A nanobody against a bacterial DjlA N-terminal domain protein

How does a binder grip a helical surface where greasy and charged side chains lie side by side? This site on a bacterial co-chaperone DjlA N-terminal domain-containing protein mixes leucines and aromatic rings with lysine, arginine and glutamate. A nanobody must cover the nonpolar patches while leaving each charge either a partner or access to water. All structures and effects on binding described here are computed predictions, not laboratory measurements.

The target sequence is: MKKIESIAYLYASMMNSDDKIATKELESWYKAARKRWPEVTKEDAGNTLKNTLYFLKSQSSSERINNLEIVLKELKTNLKKTELDNLAKDLSDLIQSDGKITVGEINLAGLLRWKLGTDINFN

The starting nanobody is: QVQLQESGGGLVQAGGSLRLSCAASRSISDIVFMNWYRQPPGMQRELVATIFMDVLASYADSVKGRFTISRDRARNTVYLQMNSLKPEDTGVYYCNAKLEDSDTDELKDYWGQGTQVTVSS

The two are predicted to dock like this:
Amino acid sequence: MKKIESIAYLYASMMNSDDKIATKELESWYKAARKRWPEVTKEDAGNTLKNTLYFLKSQSSSERINNLEIVLKELKTNLKKTELDNLAKDLSDLIQSDGKITVGEINLAGLLRWKLGTDINFN
Amino acid sequence: QVQLQESGGGLVQAGGSLRLSCAASRSISDIVFMNWYRQPPGMQRELVATIFMDVLASYADSVKGRFTISRDRARNTVYLQMNSLKPEDTGVYYCNAKLEDSDTDELKDYWGQGTQVTVSS
């Protein structure tokens, strides 16, 4: 999986698949994608996330967990420590941005801490 | 820069429908996010719907299944189709656009003047 698709998978995993409001999450994805891949167009950044959300919707719960573990292992192997720290901070900010923290987000944050060896902070 | 002009507000009975329009002064292909906000009487402005390019839409829980955001590139216009309207949908509806600042990584906000929607029981 390309790095952009792997990071999109993490963002999409945090977004609610029921199409609940996630405007700050969409903005966070867009800013993260453009910062990391300045050559990616606005529409391509949108399509990358859209395709990833559809992919998640097509998966069973066990498939989502398995694919998330694959993605996390790939990112830990392929990203430098500073890139992992920046990603963890971006995801921490995303989880806390709406003042609502779901059980799924707590579980995902725990998995991120364990697999990436980075801090995901809840205030 | 962009200028935004809302239209389509008015008085409607509960259960009715309205379509709001937001005309942009430039091509909406340059606009990353277009949003609809509303401000109920005596309350803070709240997000109602978001559209990310022509690709993704997101909605507040209170309007999901009843409201639809869409873009029309040919008319440089964003719409909010509001169905099954309830008295709690009453408020001033604002169009918002977020454009990339060419000199920074920041998205810059532009706002319309608002259009009144009143839903009577």
């Amino acid at each position: 999986m390309k790095k952009i698709e792997s990071i999109a998978y993490l963002y999409a995993s945090m977004m609610n698949s029921d199409d609940k409001i996630a405007t700050k999450e969409l903005e966070s994805w867009y800013k993260a994608a453009r910062k990391r891949w300045p050559e990616v167009t606005k529409e391509d950044a949108g399509n990358t996330l859209k395709n990833t959300l559809y992919f998640l919707k097509s998966q069973s719960s066990s498939e989502r967990i398995n694919n998330l573990e694959i993605v996390l292992k790939e990112l830990k192997t392929n990203l430098k420590k500073t890139e992992l720290d920046n990603l963890a901070k971006d995801l921490s900010d995303l989880i806390q941005s709406d003042g609502k923290i779901t059980v799924g987000e707590i579980n995902l944050a725990g998995l991120l801490r364990w697999k990436l060896g980075t801090d995901i902070n809840f205030n | 820069q962009v200028q935004l002009q809302e239209s389509g507000g008015g008085l409607v009975q509960a259960g009715g429908s309205l379509r709001l329009s937001c005309a942009a002064s430039r091509s909406i292909s340059d606009i990353v996010f277009m949003n609809w906000y509303r401000q109920p009487p005596g309350m803070q402005r709240e997000l109602v719907a978001t559209i990310f390019m022509d690709v993704l839409a997101s909605y507040a829980d209170s309007v999901k299944g009843r409201f639809t955001i869409s873009r029309d590139r040919a008319r440089n216009t964003v719409y909010l189709q509001m169905n099954s309207l309830k008295p709690e949908d009453t408020g001033v509806y604002y169009c918002n656009a977020k454009l990339e600042d060419s000199d920074t990584d920041e998205l810059k906000d532009y706002w319309g003047q608002g259009t009144q929607v009143t839903v009577s029981s």

Numbering runs sequentially along each chain and follows no antibody scheme. Each step makes one or more replacements in the incumbent, the best nanobody so far, and is judged against it.

What happens with Phe33Tyr in CDR1? Predicted binding is reduced. The binder's Phe33 rests against target Leu26, Glu27 and Tyr30. With tyrosine, the nanobody adopts a different pose, in which the new residue packs against target Tyr54 and Phe55 and hydrogen bonds to the backbone of target Asn51 and Phe55. A plausible reading is that the original niche has no good place for a hydroxyl. New hydrogen bonds mean little if the original interface is given up to make them.

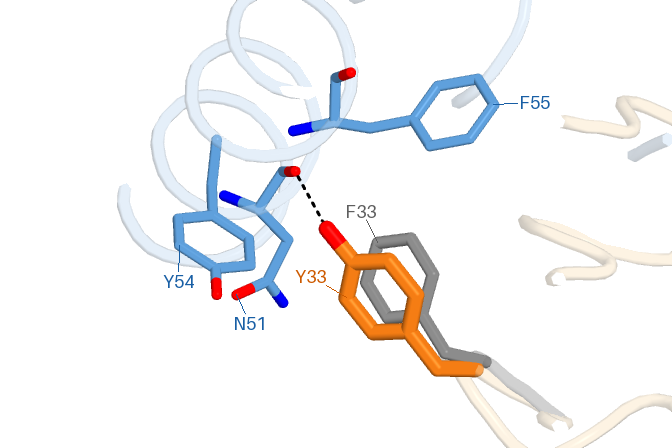
Phe33Tyr near target Asn51, Tyr54 and Phe55, with the old binder laid onto the new pose, the old side chain gray, the new one orange and target residues blue. Only one of the repeated predictions is pictured each time, with dashes for its possible hydrogen bonds; only those that persist from model to model count as bonds in the text.

How does Phe52Pro in CDR2 fare? It brings a large predicted loss. The binder's Phe52 lies among target Leu26, Trp29, Tyr30 and Gly46, a nonpolar setting well suited to an aromatic ring. With proline, the model cannot place the nanobody reliably. Proline reaches much less far and also constrains the backbone, so lost packing and a distorted loop are both possible causes.

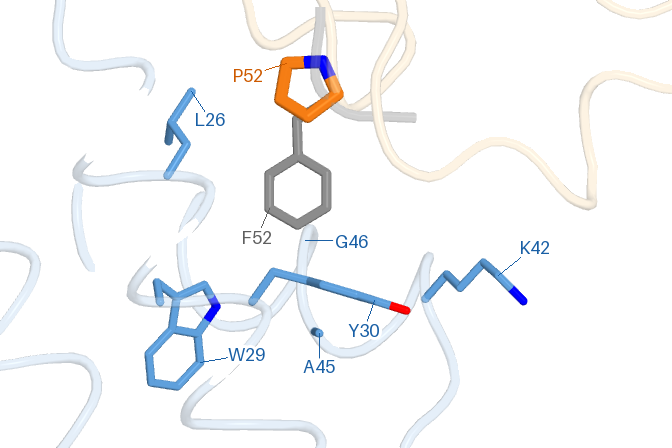
Phe52Pro laid onto the earlier pose, with target Leu26, Trp29, Tyr30, Lys42, Ala45 and Gly46.

What comes of Leu56Phe + Lys98Glu + Glu100Val? The variant falls far behind in the prediction and has no dependable pose. In the incumbent, Leu56 of CDR2 touches target Leu49, Lys50 and Leu53. In CDR3, Lys98 forms a salt bridge with target Glu27, while Glu100 pairs with target Arg34 and hydrogen bonds to target Tyr30. The replacements enlarge the leucine, set an acid opposite an acid and remove the arginine's partner. Any of these could be responsible.

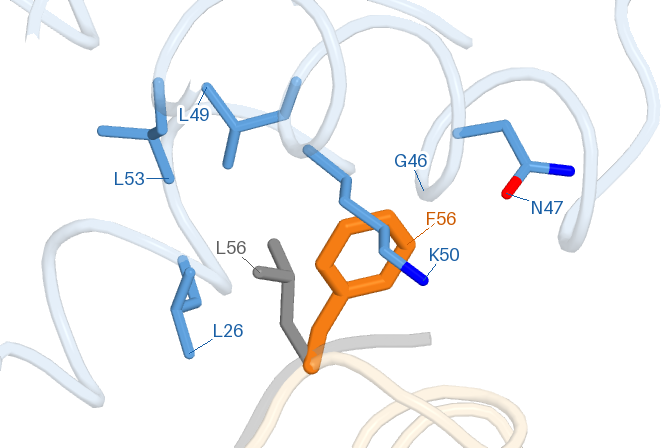
Leu56Phe laid onto the earlier pose, with target Leu26, Gly46, Asn47, Leu49, Lys50 and Leu53.

And Leu56Gln by itself? The nanobody is much less likely to bind, by the model. The leucine's contacts with target Leu49, Lys50 and Leu53 give way to an uncertain placement of the whole binder. Glutamine is similar in size but ends in a polar amide, which probably suits neither the target's leucines nor the hydrocarbon stem of its lysine. This time the loss belongs to position 56 alone.

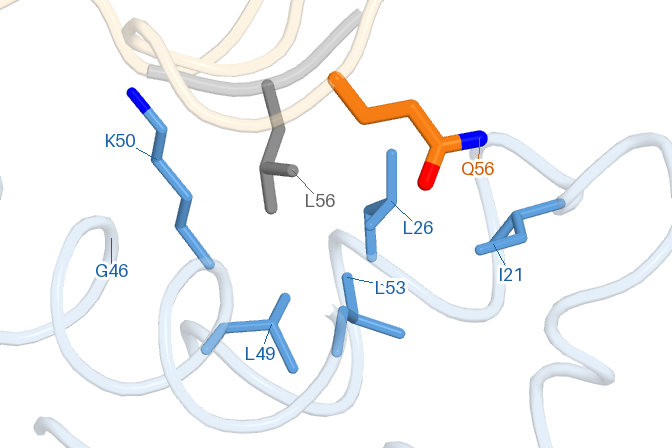
Leu56Gln with target Ile21, Leu26, Gly46, Leu49, Lys50 and Leu53.

What does Ser29Asp in CDR1 do? Predicted binding is improved, and the variant becomes the incumbent. The serine has no consistent contact with the target, and the aspartate only grazes target Lys42. Elsewhere, the binder's Leu107 gains packing against target Lys31. A negative charge near a lysine may help through longer-range attraction, but such sparse contacts do not establish the cause.

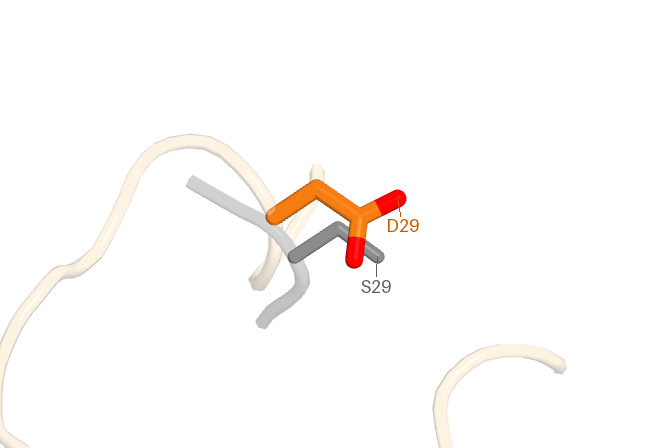
Ser29Asp, with no target residue near enough to be drawn.

Where does Val32Lys + Val55Phe + Leu56Ile leave the design? It ranks far worse, and no trustworthy pose emerges. The binder's Val32 in CDR1 sits against target Tyr30 and Lys42, so a lysine there would bring like charges together. Its Val55 in CDR2 lies against target Gly46, Asn47 and Lys50, where a ring may be too bulky. Isoleucine at 56 stays nonpolar but branches closer to the backbone. The step cannot separate these effects.

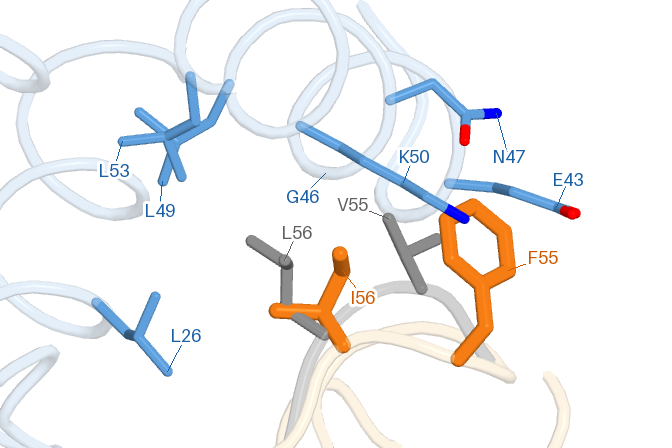
Leu56Ile and Val55Phe laid onto the earlier pose, with target Leu26, Glu43, Gly46, Asn47, Leu49, Lys50 and Leu53.

What about Val32Leu + Val55Asp + Glu106Gln? Predicted binding is sharply reduced, with the complex left unresolved. Leucine lengthens the side chain facing target Tyr30 and Lys42. Aspartate puts a charge where valine covered target Gly46 and Asn47, which could be costly even with target Lys50 nearby. Glutamine in CDR3 removes the charge that paired with target Lys31. No single culprit can be identified.

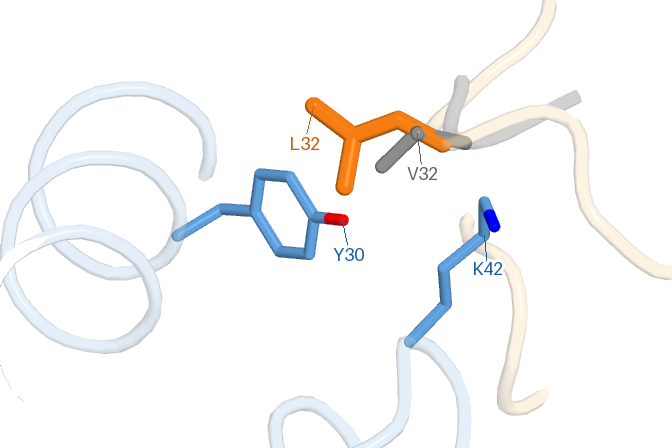
Val32Leu laid onto the earlier pose, with target Tyr30 and Lys42.

How does the model treat Val32Leu + Ser58Gly + Glu106Asp? This is a large predicted loss, again without a credible pose. The incumbent's Ser58 in CDR2 hydrogen bonds to the backbone of target Ile21, and glycine has no side chain to offer. Aspartate at 106 keeps the charge but has less reach toward target Lys31. Val32Leu, facing target Tyr30 and Lys42, is shared with the previous step, which makes it a suspect without proving the case.

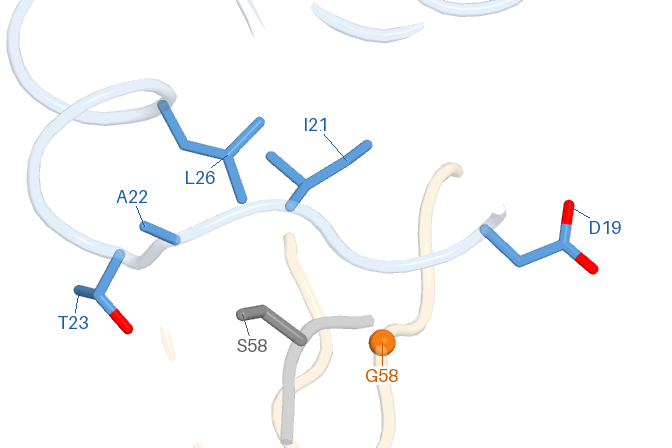
Ser58Gly with target Asp19, Ile21, Ala22, Thr23 and Leu26.

What follows from Val32Ile + Phe33Leu + Val55Ile? The design comes out far behind in the prediction, and its docking becomes uncertain. Each valine gains a carbon, one beside target Tyr30 and Lys42 and the other beside target Gly46, Asn47 and Lys50. Meanwhile the flat ring against target Leu26, Glu27 and Tyr30 disappears. All three positions stay hydrophobic, so shape seems to matter as well, though the effects cannot be told apart.

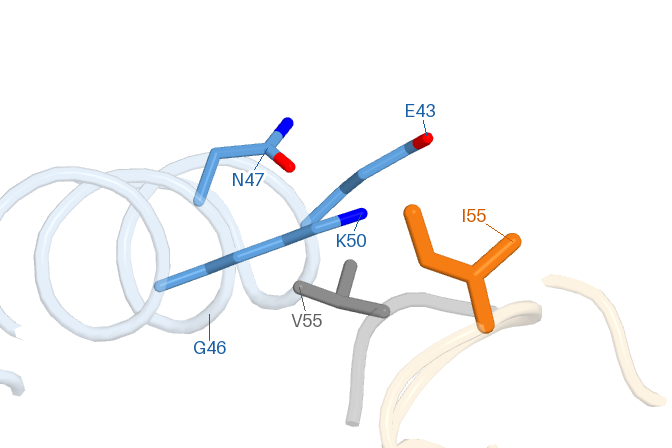
Val55Ile laid onto the earlier pose, with target Glu43, Gly46, Asn47 and Lys50.

What is the effect of Asp30Asn + Val55Tyr + Leu56Phe? Binding becomes much less likely by the model, which settles on no convincing arrangement. The binder's Asp30 in CDR1 only brushes target Lys42, and asparagine removes its charge. The two rings replace compact side chains along the target helix running from Gly46 to Leu53. Crowding is a reasonable guess, since a target glycine lets a partner approach closely, but the lost charge may also contribute.

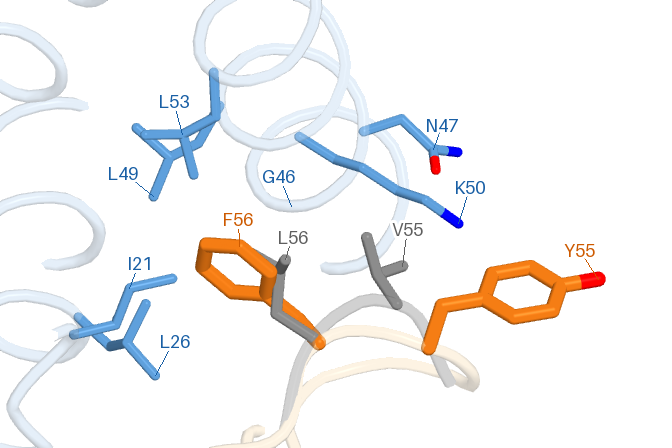
Leu56Phe and Val55Tyr laid onto the earlier pose, with target Ile21, Leu26, Gly46, Asn47, Leu49, Lys50 and Leu53.

How does Thr50Ser + Met53Leu + Glu100Asp compare? It gives a predicted gain and takes over as the incumbent, keeping Asp29. The pose shifts. In CDR2, Thr50 was hydrogen bonded to target Thr23, whereas the serine packs against target Ile21. Met53 touched only target Lys42, but leucine also reaches target Tyr30, Ala45 and Gly46. In CDR3, Asp100 preserves the hydrogen bond to target Tyr30 and the salt bridge with target Arg34, and adds packing on that arginine.

Neighbors adjust too. The binder's Val55 gains a backbone hydrogen bond to target Lys50, Phe33 trades target Tyr30 for Thr23, Leu47 trades target Thr23 for Ile21, and Val32 leaves target Lys42. The broader packing of Leu53 is an attractive explanation, but the credit belongs to the three replacements together.

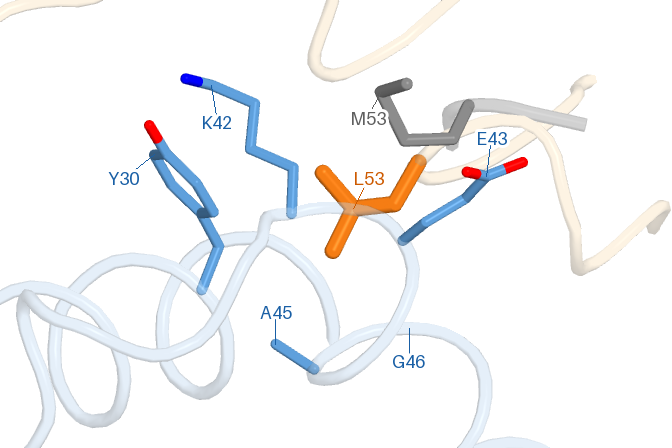
Met53Leu with target Tyr30, Lys42, Glu43, Ala45 and Gly46.

What does Val55Glu do on its own? The variant ranks worse. Glutamate forms a salt bridge with target Lys50, but the valine's packing on target Gly46 and Asn47 is lost, along with its backbone hydrogen bond to that lysine. The pose shifts, with the binder's Leu47 and Ser50 moving from target Ile21 to Thr23, and its Ile31 gaining a backbone hydrogen bond to target Lys42. The new charge pair apparently does not repay the loss of a close fit.

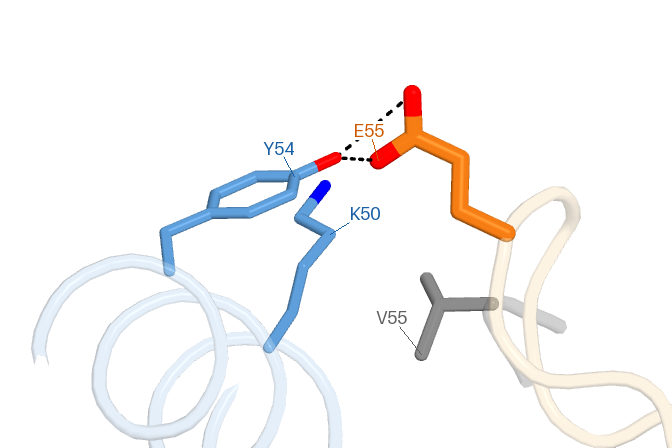
Val55Glu with target Lys50 and Tyr54, the old binder laid onto the new pose.

What results from Ile28Leu + Lys98Arg + Glu106Gly? Predicted binding is essentially unchanged, so the incumbent stays. In its current pose, none of these positions holds a steady target contact. Leu28 in CDR1 makes none either, Arg98 forms a salt bridge with target Glu27, and Gly106 skims target Lys31 and Arg34. The binder's Asp100 also pairs with target Lys42, and its Asp105 gains a backbone hydrogen bond to target Arg34. These polar additions bring no net benefit, perhaps because water competes for them.

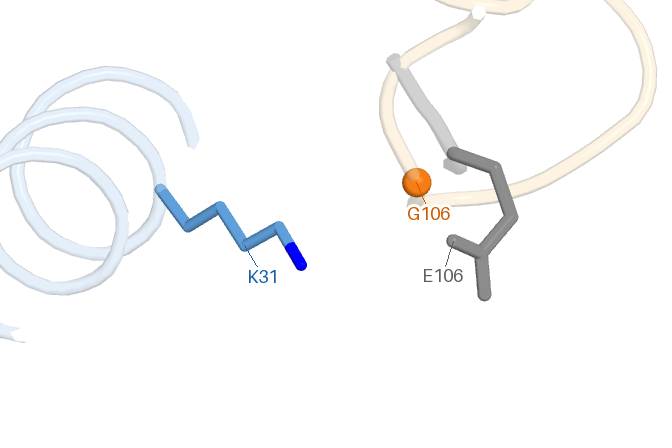
Glu106Gly with target Lys31.

And Ile28Leu alone? It comes out level in the prediction and is not kept. Neither side chain engages the target consistently, so rearranging its branches probably matters little. The backbone bond from binder Asp105 to target Arg34 appears here too, again without an advantage.

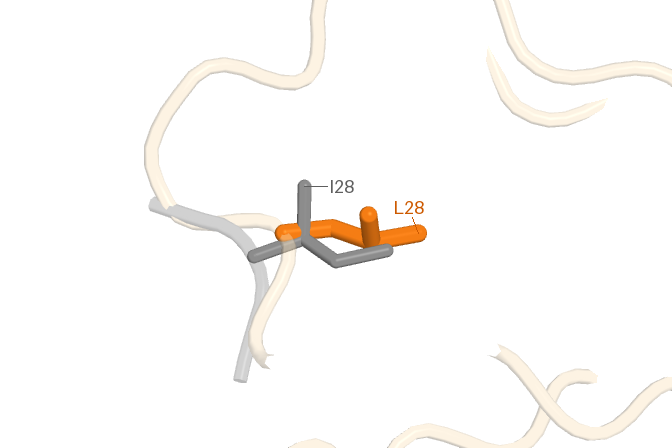
Ile28Leu, with no target residue close enough to be drawn.

How does Phe52Gln fare? Predicted binding is greatly reduced. The incumbent's ring nestles among target Leu26, Trp29, Tyr30 and Leu49, and with glutamine the model finds no reliable placement. Glutamine lacks proline's backbone constraint, yet both give large predicted losses. The simplest inference is that this patch needs the broad nonpolar surface of the ring.

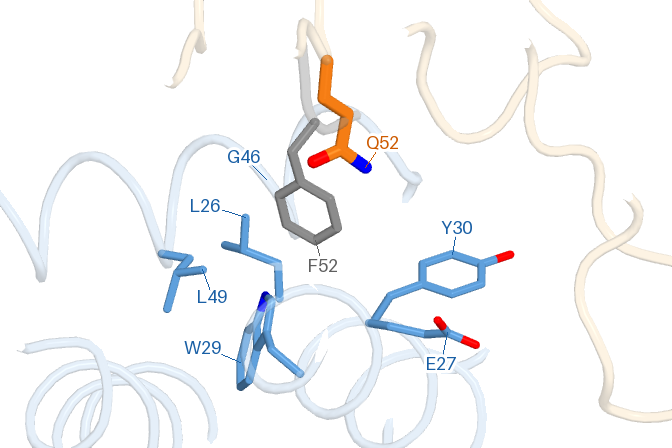
Phe52Gln laid onto the earlier pose, with target Leu26, Glu27, Trp29, Tyr30, Gly46 and Leu49.

What happens with Ala57Leu + Ser102Pro + Lys108Leu? The design ranks about the same, and the incumbent remains. Position 57 in CDR2 and positions 102 and 108 in CDR3 have no lasting target contact before or after. The links from binder Asp100 to target Lys42 and from binder Asp105 to target Arg34 recur. The added hydrophobic surface presumably does nothing because it meets no target surface.

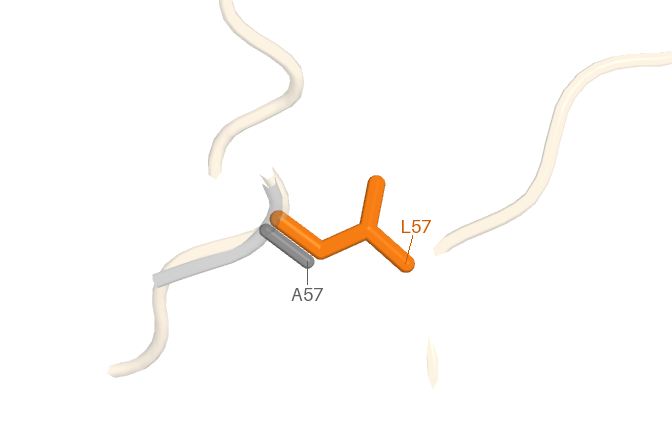
Ala57Leu, with no target residue within drawing range.

The best design overall carries Ser29Asp + Thr50Ser + Met53Leu + Glu100Asp. It ranks far better than the start, and its predicted interface is confident.

Its sequence is: QVQLQESGGGLVQAGGSLRLSCAASRSIDDIVFMNWYRQPPGMQRELVASIFLDVLASYADSVKGRFTISRDRARNTVYLQMNSLKPEDTGVYYCNAKLDDSDTDELKDYWGQGTQVTVSS

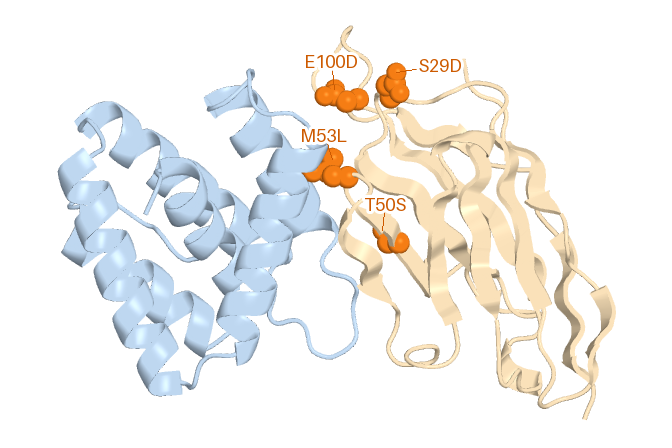
The whole final complex, with the target pale blue, the binder pale orange and the side chains that differ from the start as orange spheres.

For this target, the predictions favor a closely fitted nonpolar center. On the binder, that means Phe52 against target Leu26, Trp29, Tyr30 and Leu49, Phe33 against target Thr23, Leu26 and Glu27, compact Val55 over target Gly46 and Asn47, and Leu56 along target Lys50. Single replacements support each of these. Val32 and Leu53 also pack on target Tyr30, while Leu47, Ser50 and Ser58 meet target Ile21, though none of them is tested alone. Around the center, the favored design has an acid at 29, Asp100 and Asp105 facing target Arg34, and framework Arg73 facing target Glu43.

The predictions argue against a hydroxyl on the ring at 33, loss of the ring at 52, glutamate at 55 and glutamine at 56. Larger side chains at 32, 55 and 56 also call for caution, although that evidence comes from combined replacements. Extra salt bridges at the rim and hydrophobic residues that never reach the target offer no predicted gain by themselves, so preserving the fit of the center comes first.